# Mutating a nanobody against a DUF503 protein

The starting design is a 124-residue nanobody set against a helix and a neighbouring strand of a DUF503 domain-containing protein from Dolosicoccus paucivorans. All structures and outcomes here are model predictions, untested by experiment.

Target: MSYVIVTAYEVELYFFESHHLKDKRRVLKSLIQRGRQRFGLSISEVDHLDHWQTGTIGLAIVSNSDSHNERIIDRFLKAIEEWYPVEITKLSRY

Starting nanobody: QVQLVESGGSLVQPGGSLRLSCAASGRTFKYFGMGWFRQAPGKEREFVAAIIMGLEFANYADSAKGRFTLSRDNTKNTVYLQMNSLKPDDTAVYYCAAVGPGKIGRRPDDWDYWGQGTQVTVSS

Predicted complex (target, then binder):
Amino acid sequence: MSYVIVTAYEVELYFFESHHLKDKRRVLKSLIQRGRQRFGLSISEVDHLDHWQTGTIGLAIVSNSDSHNERIIDRFLKAIEEWYPVEITKLSRY
Amino acid sequence: QVQLVESGGSLVQPGGSLRLSCAASGRTFKYFGMGWFRQAPGKEREFVAAIIMGLEFANYADSAKGRFTLSRDNTKNTVYLQMNSLKPDDTAVYYCAAVGPGKIGRRPDDWDYWGQGTQVTVSS
Repeated sequence: MSYVIVTAYEVELYFFESHHLKDKRRVLKSLIQRGRQRFGLSISEVDHLDHWQTGTIGLAIVSNSDSHNERIIDRFLKAIEEWYPVEITKLSRY
Repeated sequence: QVQLVESGGSLVQPGGSLRLSCAASGRTFKYFGMGWFRQAPGKEREFVAAIIMGLEFANYADSAKGRFTLSRDNTKNTVYLQMNSLKPDDTAVYYCAAVGPGKIGRRPDDWDYWGQGTQVTVSS
């Protein structure tokens, strides 16, 4: 029996302190790096790459437990709004 | 297909608290979105808070952060909105909303199902 559970999300973000594309990219680079290092996520920007105030990230995690994956994603979603000047405007589970 | 029933709206003094509930019935979806919007007279329906059933993360509008708490009971397909420190500006009809599995958003167009609303009035 296989225990490989992959959980993936798409997260749309609004960067309310951004005034230029480089402002968004600086925040997003840090957010992505921390998502990888602190939370073990596979994560990258997947849409709105040239938008100065909007960004969309895709993320995924694998384990043997759906509830474990969702707990990690819960912690990440709470953390990014606490640590960064961003607002989650859409959240989609794959 | 999905029916939403809100309850708990009432008249309350400024500084008071209310707890709204919304039960979903009919076809249920693992990880469907549920949330709350509100509409004051003459204004557009505005986002208050939402959650994907199955997560603990709740997404709040700025006007709700720190005062309102969204919680859920997955066994009853029910969400609750605890509203504290109520202000006259919170006066509105509060609508429960739901959307098919896997998504939530802040615009009314992001949501497929709506309740009939429950009136909250904050007045001295």

Numbering is sequential along each chain, with no antibody scheme, and residues are the nanobody's unless marked as the target's. CDR1's Y31 and CDR2's L55, E56 and F57 lie along the helix, from target D66 to E81. CDR3 pairs with the strand, G102, I104 and R106 forming backbone hydrogen bonds with target R93, L91 and T89. Each mutant is made from, and compared with, the best design so far, called the incumbent.

## E56G

Problem: E56 forms a salt bridge with target K78 and a backbone hydrogen bond to target D74. Does E56G improve predicted binding?

Solution: No, it makes it far worse, and no reliable pose emerges. Glycine removes the charge and probably loosens CDR2.

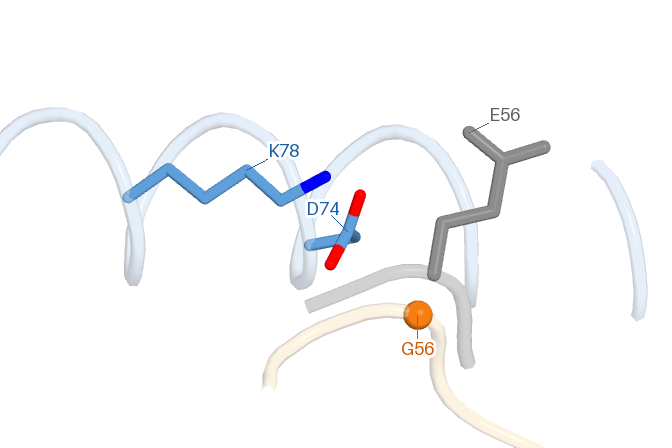
E56G beside target D74 and K78, with the old side chain in gray, the new in orange and target residues in blue. Throughout, dashed lines are the polar contacts of just the one model drawn; a bond that most other predictions lack is treated as absent in the text.

## L55F

Problem: L55 rests against target Y9, E70 and D74. What is the predicted effect of L55F on binding?

Solution: Positive, and this mutant becomes the incumbent. F55 trades target Y9 for L77, suggesting that the larger ring reaches a hydrophobic part of the helix. E56 now leans on target K78 and framework K65 pairs with target E87, while Y31 loses target D66 and R93, and F57 loses target E81.

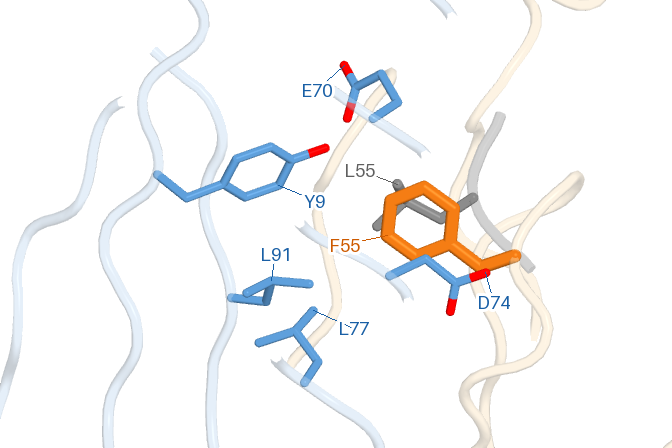
L55F among target Y9, E70, D74, L77 and L91.

## N59Y, G102R and I104V

Problem: N59, G102 and I104 hydrogen-bond to the backbone of target I88, R93 and L91, respectively. Would skipping N59Y with G102R and I104V mean missing a better binder?

Solution: No, predicted binding falls steeply, with no dependable pose. The strand pairing may be disturbed, but no single mutation can be blamed.

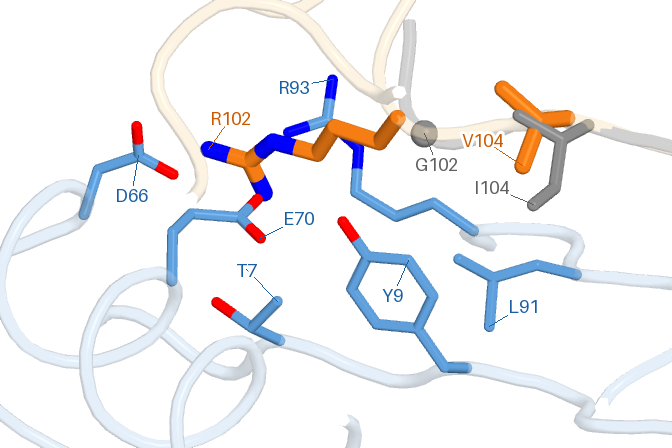
G102R and I104V, overlaid on the incumbent's pose, near target Y9, E70, L91 and R93.

## G102T

Problem: G102 holds target R93 backbone to backbone. Would the G102T mutant be expected to bind less well than the incumbent?

Solution: Yes, far less well. Threonine keeps the bond and adds contact with target Y9 and R93, so the contacts do not explain the loss. Its branching next to the backbone may strain the loop.

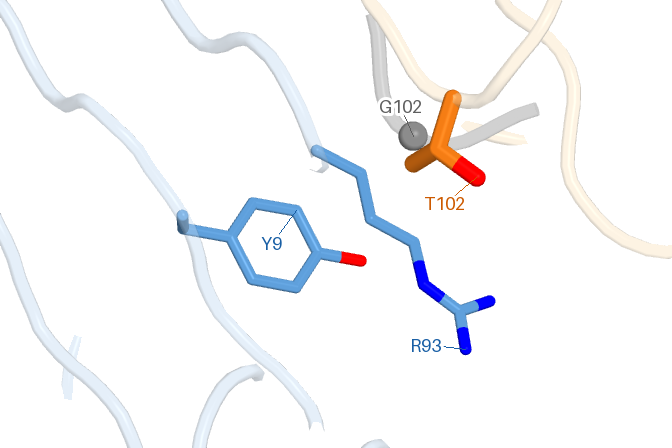
G102T beside target Y9 and R93.

## F55Y

Problem: F55 lies against target E70, D74 and L77. Were the nanobody to carry F55Y, how would it fare?

Solution: Likely far worse than the incumbent, and its placement becomes uncertain. The only addition is a hydroxyl, which may lack room or a hydrogen-bond partner near target L77.

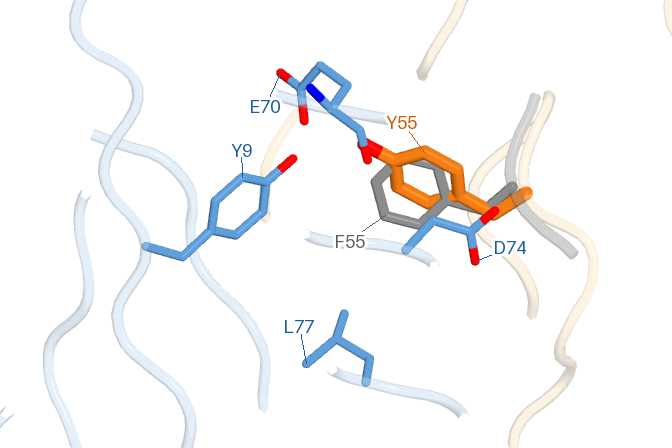
F55Y, overlaid on the incumbent's pose, near target Y9, E70, D74 and L77.

## E56A

Problem: E56 leans on target K78 and bonds through its backbone to target D74. Does E56A improve predicted binding?

Solution: No, it is much worse, with no settled pose. Since alanine fails as glycine does, the likelier cause is loss of the long acidic side chain beside target K78, rather than flexibility alone.

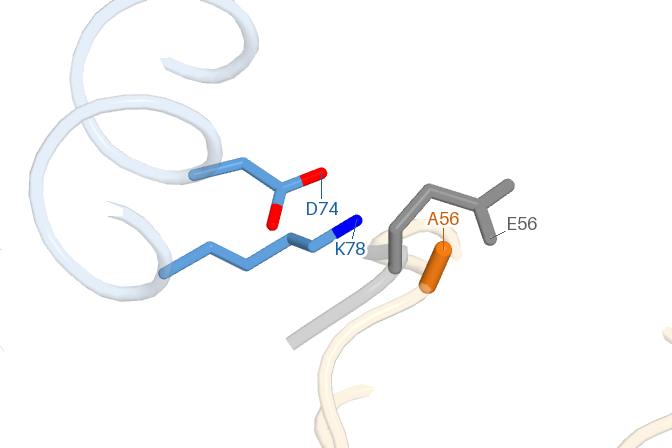
E56A, overlaid on the incumbent's pose, near target D74 and K78.

## F55V, F57S and A58P

Problem: F55 covers target E70, D74 and L77, F57 covers target L77, K78 and I88, and A58 grazes target E81. What is the predicted effect of combining F55V, F57S and A58P?

Solution: Strongly negative, leaving no trustworthy pose. Losing both rings probably strips away hydrophobic packing, and proline may also distort CDR2.

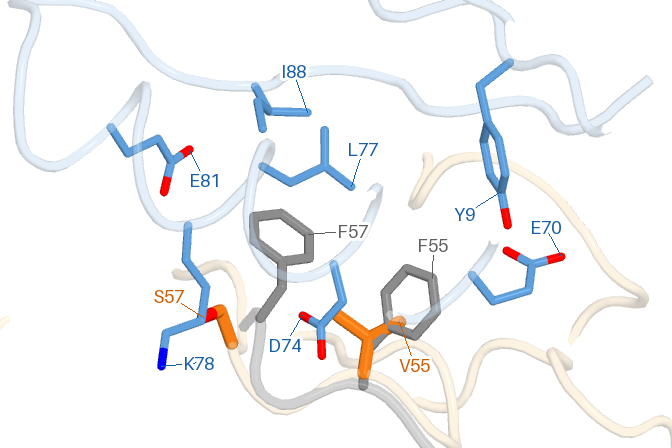
F57S and F55V, overlaid on the incumbent's pose, near target D74, L77, K78 and I88.

## F55T, F57G and I104V

Problem: F55 and F57 share target L77, while I104 sits on target L91. Would passing over F55T with F57G and I104V mean missing a better binder?

Solution: No, expected binding drops sharply and the pose is unresolved. All three side chains shrink, plausibly leaving the target's nonpolar patch poorly covered.

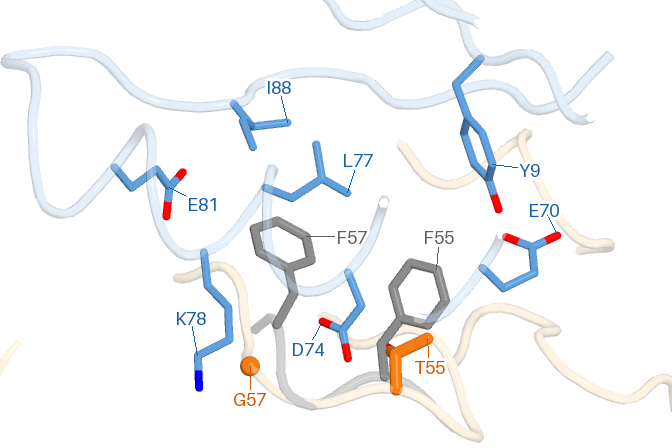
F57G and F55T, overlaid on the incumbent's pose, near target D74, L77, K78 and I88.

## K103W

Problem: K103 in CDR3 only brushes target L91 and S92. Would the K103W mutant be expected to bind less well?

Solution: Yes, by a wide margin, and it has no convincing placement. A bulky indole between two strand-pairing residues may upset their alignment.

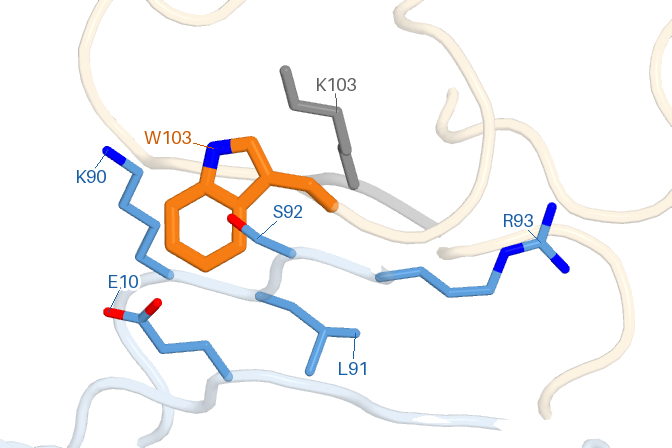
K103W, overlaid on the incumbent's pose, near target K90, L91, S92 and R93.

## Y31F

Problem: Y31 in CDR1 touches target E70. How would a nanobody carrying Y31F fare?

Solution: Likely worse than the incumbent. F31 still touches target E70, so the contacts offer no explanation. The hydroxyl may simply suit this polar edge of the site.

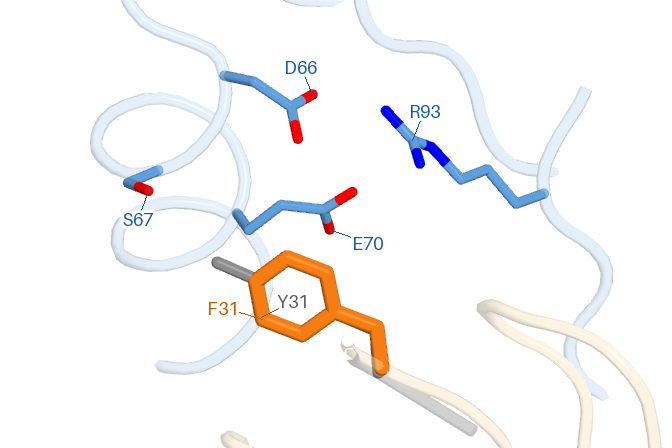
Y31F near target D66, S67, E70 and R93.

## M34L, F55L and K103G

Problem: M34 in CDR1 has no steady target contact, F55 meets target E70, D74 and L77, and K103 skims the strand. Do M34L, F55L and K103G together improve predicted binding?

Solution: No, they make it worse. L55 swaps target L77 back for Y9, and E56 slips off target K78, while L34 and G103 add no contacts. K30, Y31 and F57 gain target D66, R93 and E81, respectively, without making up the loss. Undoing L55F is a plausible cause, though it is not isolated here.

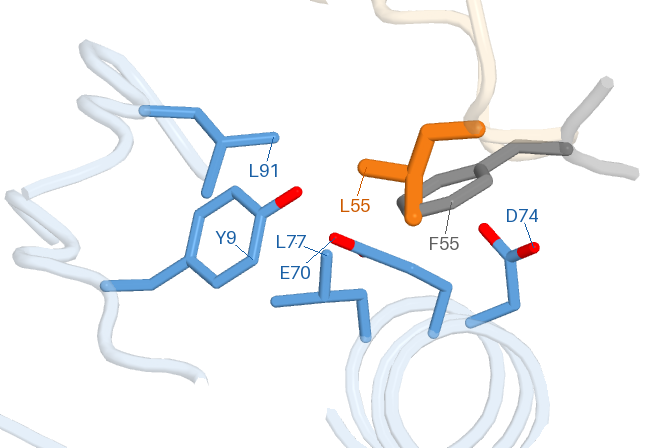
F55L among target Y9, E70, D74, L77 and L91.

## N59F, I104Y and R106Y

Problem: N59 bonds to target I88, I104 holds target L91, and R106 rests on target T89 and pairs with target E87. What is the predicted effect of N59F, I104Y and R106Y together?

Solution: Very negative, with no clear pose. Phenylalanine cannot supply asparagine's side-chain hydrogen bond, nor tyrosine arginine's charge, and three new rings may crowd the strand.

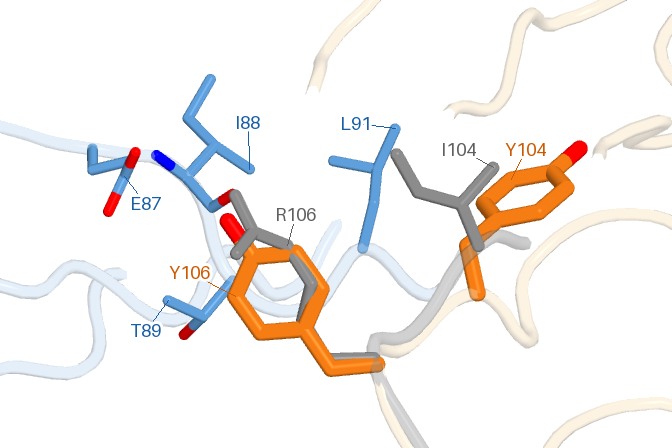
R106Y and I104Y, overlaid on the incumbent's pose, near target E87, I88, T89 and L91.

## I52F, F55D and E56F

Problem: In CDR2, I52 touches target L91, F55 touches target E70, D74 and L77, and E56 touches target K78. Would leaving out I52F with F55D and E56F mean missing a better binder?

Solution: No, modelled binding is far poorer and the pose unreliable. Aspartate would probably be repelled by target E70 and D74, and target K78 loses its acidic neighbour, but the effects cannot be separated.

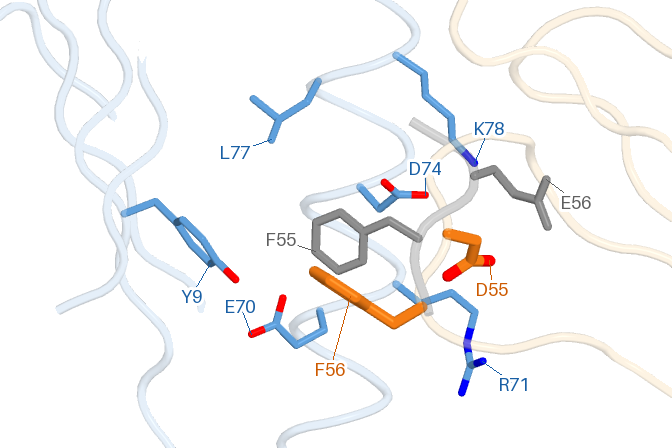
F55D and E56F near target E70, D74, L77 and K78.

## G102Y

Problem: G102 offers just its backbone bond to target R93. Would the G102Y mutant be expected to bind less well?

Solution: No, about as well, and the incumbent stays. Y102 keeps the bond and lies against target Y9, E70 and R93, and K103 settles on target S92. However, Y31 loses target E70 and E56 loses its packing against target K78, so gains and losses may cancel. Size alone seems not to explain threonine's result here.

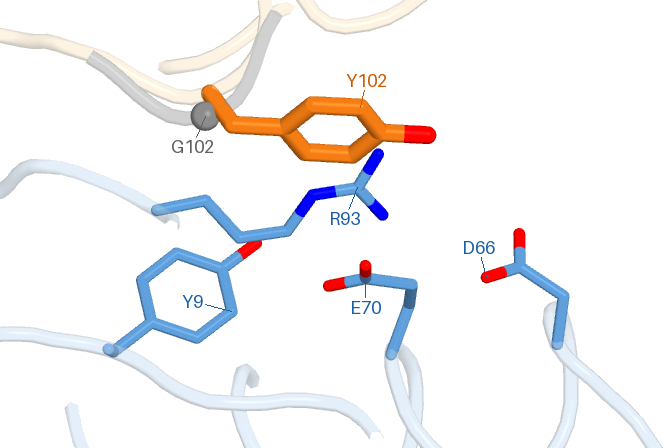
G102Y near target Y9, D66, E70 and R93.

## F57Y, K103T and D109S

Problem: F57 nestles against target L77, K78 and I88. In CDR3, K103 grazes target L91 and S92, and D109 makes no lasting contact. With F57Y, K103T and D109S, how would the nanobody fare?

Solution: Likely better, and all three mutations carry forward. Y57 keeps the ring's contacts and also touches and hydrogen-bonds to target E81, while T103 and S109 make little or no contact. F55 gains target I73, although I104 loses its packing against target L91 and R107 nears the like-charged target K90. A hydroxyl meeting a carboxylate is an appealing explanation, but no mutant tests F57Y alone.

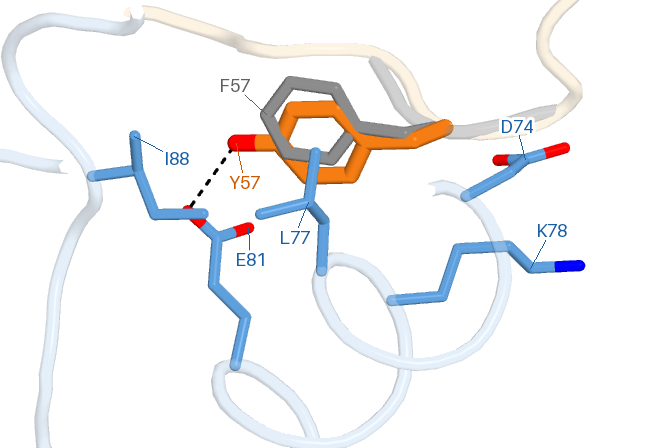
F57Y among target D74, L77, K78, E81 and I88.

## I104F

Problem: I104 now holds target L91 only through the backbone. Does I104F improve predicted binding?

Solution: Yes, and this mutant becomes the incumbent. F104 preserves the backbone bond and presses against target I88 and L91. The larger ring probably fills hydrophobic space that isoleucine leaves open.

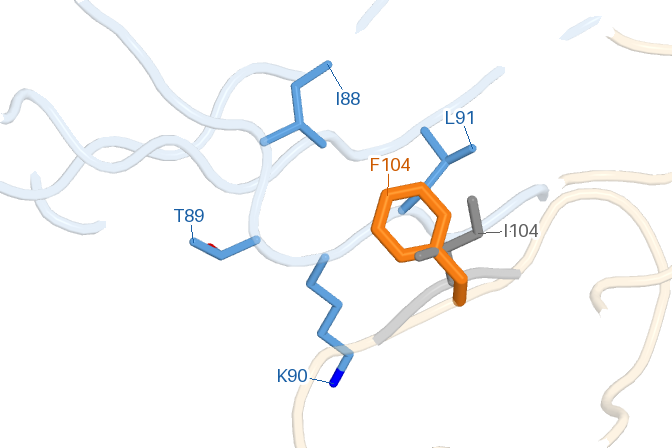
I104F beside target I88, T89, K90 and L91.

## T103W

Problem: T103 lightly brushes target L91, S92 and R93. What is the predicted effect of T103W?

Solution: Negative. W103 lies against target K90 and S92, so lost contact is not the explanation. Tryptophan has now hurt in two backgrounds, suggesting that accommodating its bulk costs more than it returns.

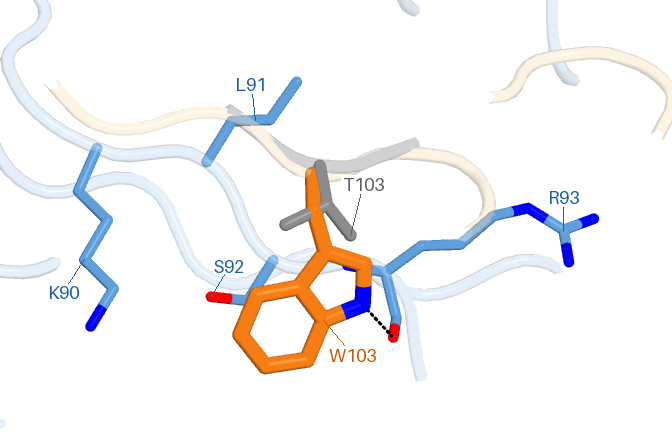
T103W beside target K90, L91, S92 and R93.

## F55I, G102N and G105P

Problem: F55 spans target E70, I73, D74 and L77, G102 bonds to target R93, and G105 skims target T89 and K90. Would omitting F55I with G102N and G105P mean missing a better binder?

Solution: No, predicted binding declines greatly, without a credible pose. Isoleucine may lack the ring's reach, and replacing two glycines could bend CDR3 away from the strand.

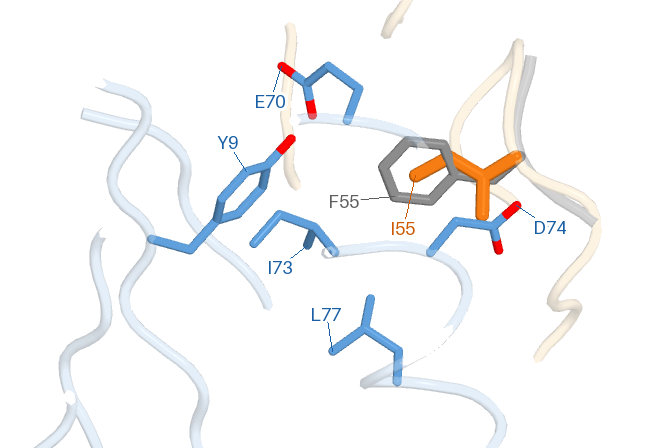
F55I, overlaid on the incumbent's pose, near target E70, I73, D74 and L77.

## Y31S, F55N and F104W

Problem: Y31 touches target E70, F55 lies along the helix, and F104 covers target I88 and L91. Would a mutant with Y31S, F55N and F104W be expected to bind less well?

Solution: Yes, much less well. S31 loses steady contact and N55 only hydrogen-bonds to target Y9, while W104 keeps phenylalanine's contacts. The salt bridges from E56 and K65 disappear, although Y57 gains packing against target D74, and N59 and T103 gain hydrogen bonds to target E81 and L91. Lost helix packing may matter most, but F104W cannot be judged separately.

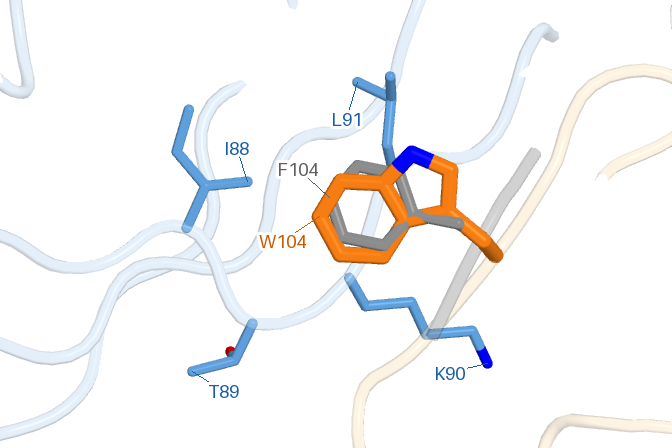
F104W beside target I88, T89, K90 and L91.

## L55F, F57Y, K103T, I104F and D109S together

The best design overall is the incumbent established by I104F. It carries these five mutations and is predicted to bind far better than the start, with a confidently modelled interface.

Final nanobody: QVQLVESGGSLVQPGGSLRLSCAASGRTFKYFGMGWFRQAPGKEREFVAAIIMGFEYANYADSAKGRFTLSRDNTKNTVYLQMNSLKPDDTAVYYCAAVGPGTFGRRPSDWDYWGQGTQVTVSS

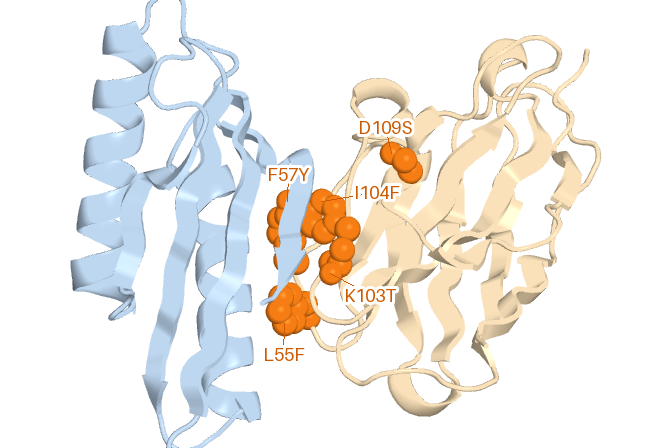
The final complex, with the target pale blue, the nanobody pale orange and side chains that differ from the start as orange spheres.

## What this target wants

The predictions favor aromatic rings over the nonpolar patch formed by target I73, L77, I88 and L91. Phenylalanine improves both 55 and 104 as a single mutation. Tyrosine at 57 can also bond to target E81, though its benefit is seen only alongside K103T and D109S.

Around that core, they favor glutamate at 56 beside target K78 and tyrosine at 31 beside target E70. The best design also keeps I52 against target L91, N59 bonded to target I88, and the backbone of 102, 104 and 106 paired with the target strand. Salt bridges join K65 and R106 to target E87, and D110 to target K90.

The predictions argue against tyrosine at 55, glycine or alanine at 56, threonine at 102 and tryptophan at 103. Combinations that shrink the CDR2 rings or put proline in the contacting loops also fare badly. Extra contact is not enough in itself: added bulk appears to pay when it reaches the hydrophobic patch and leaves the strand pairing intact.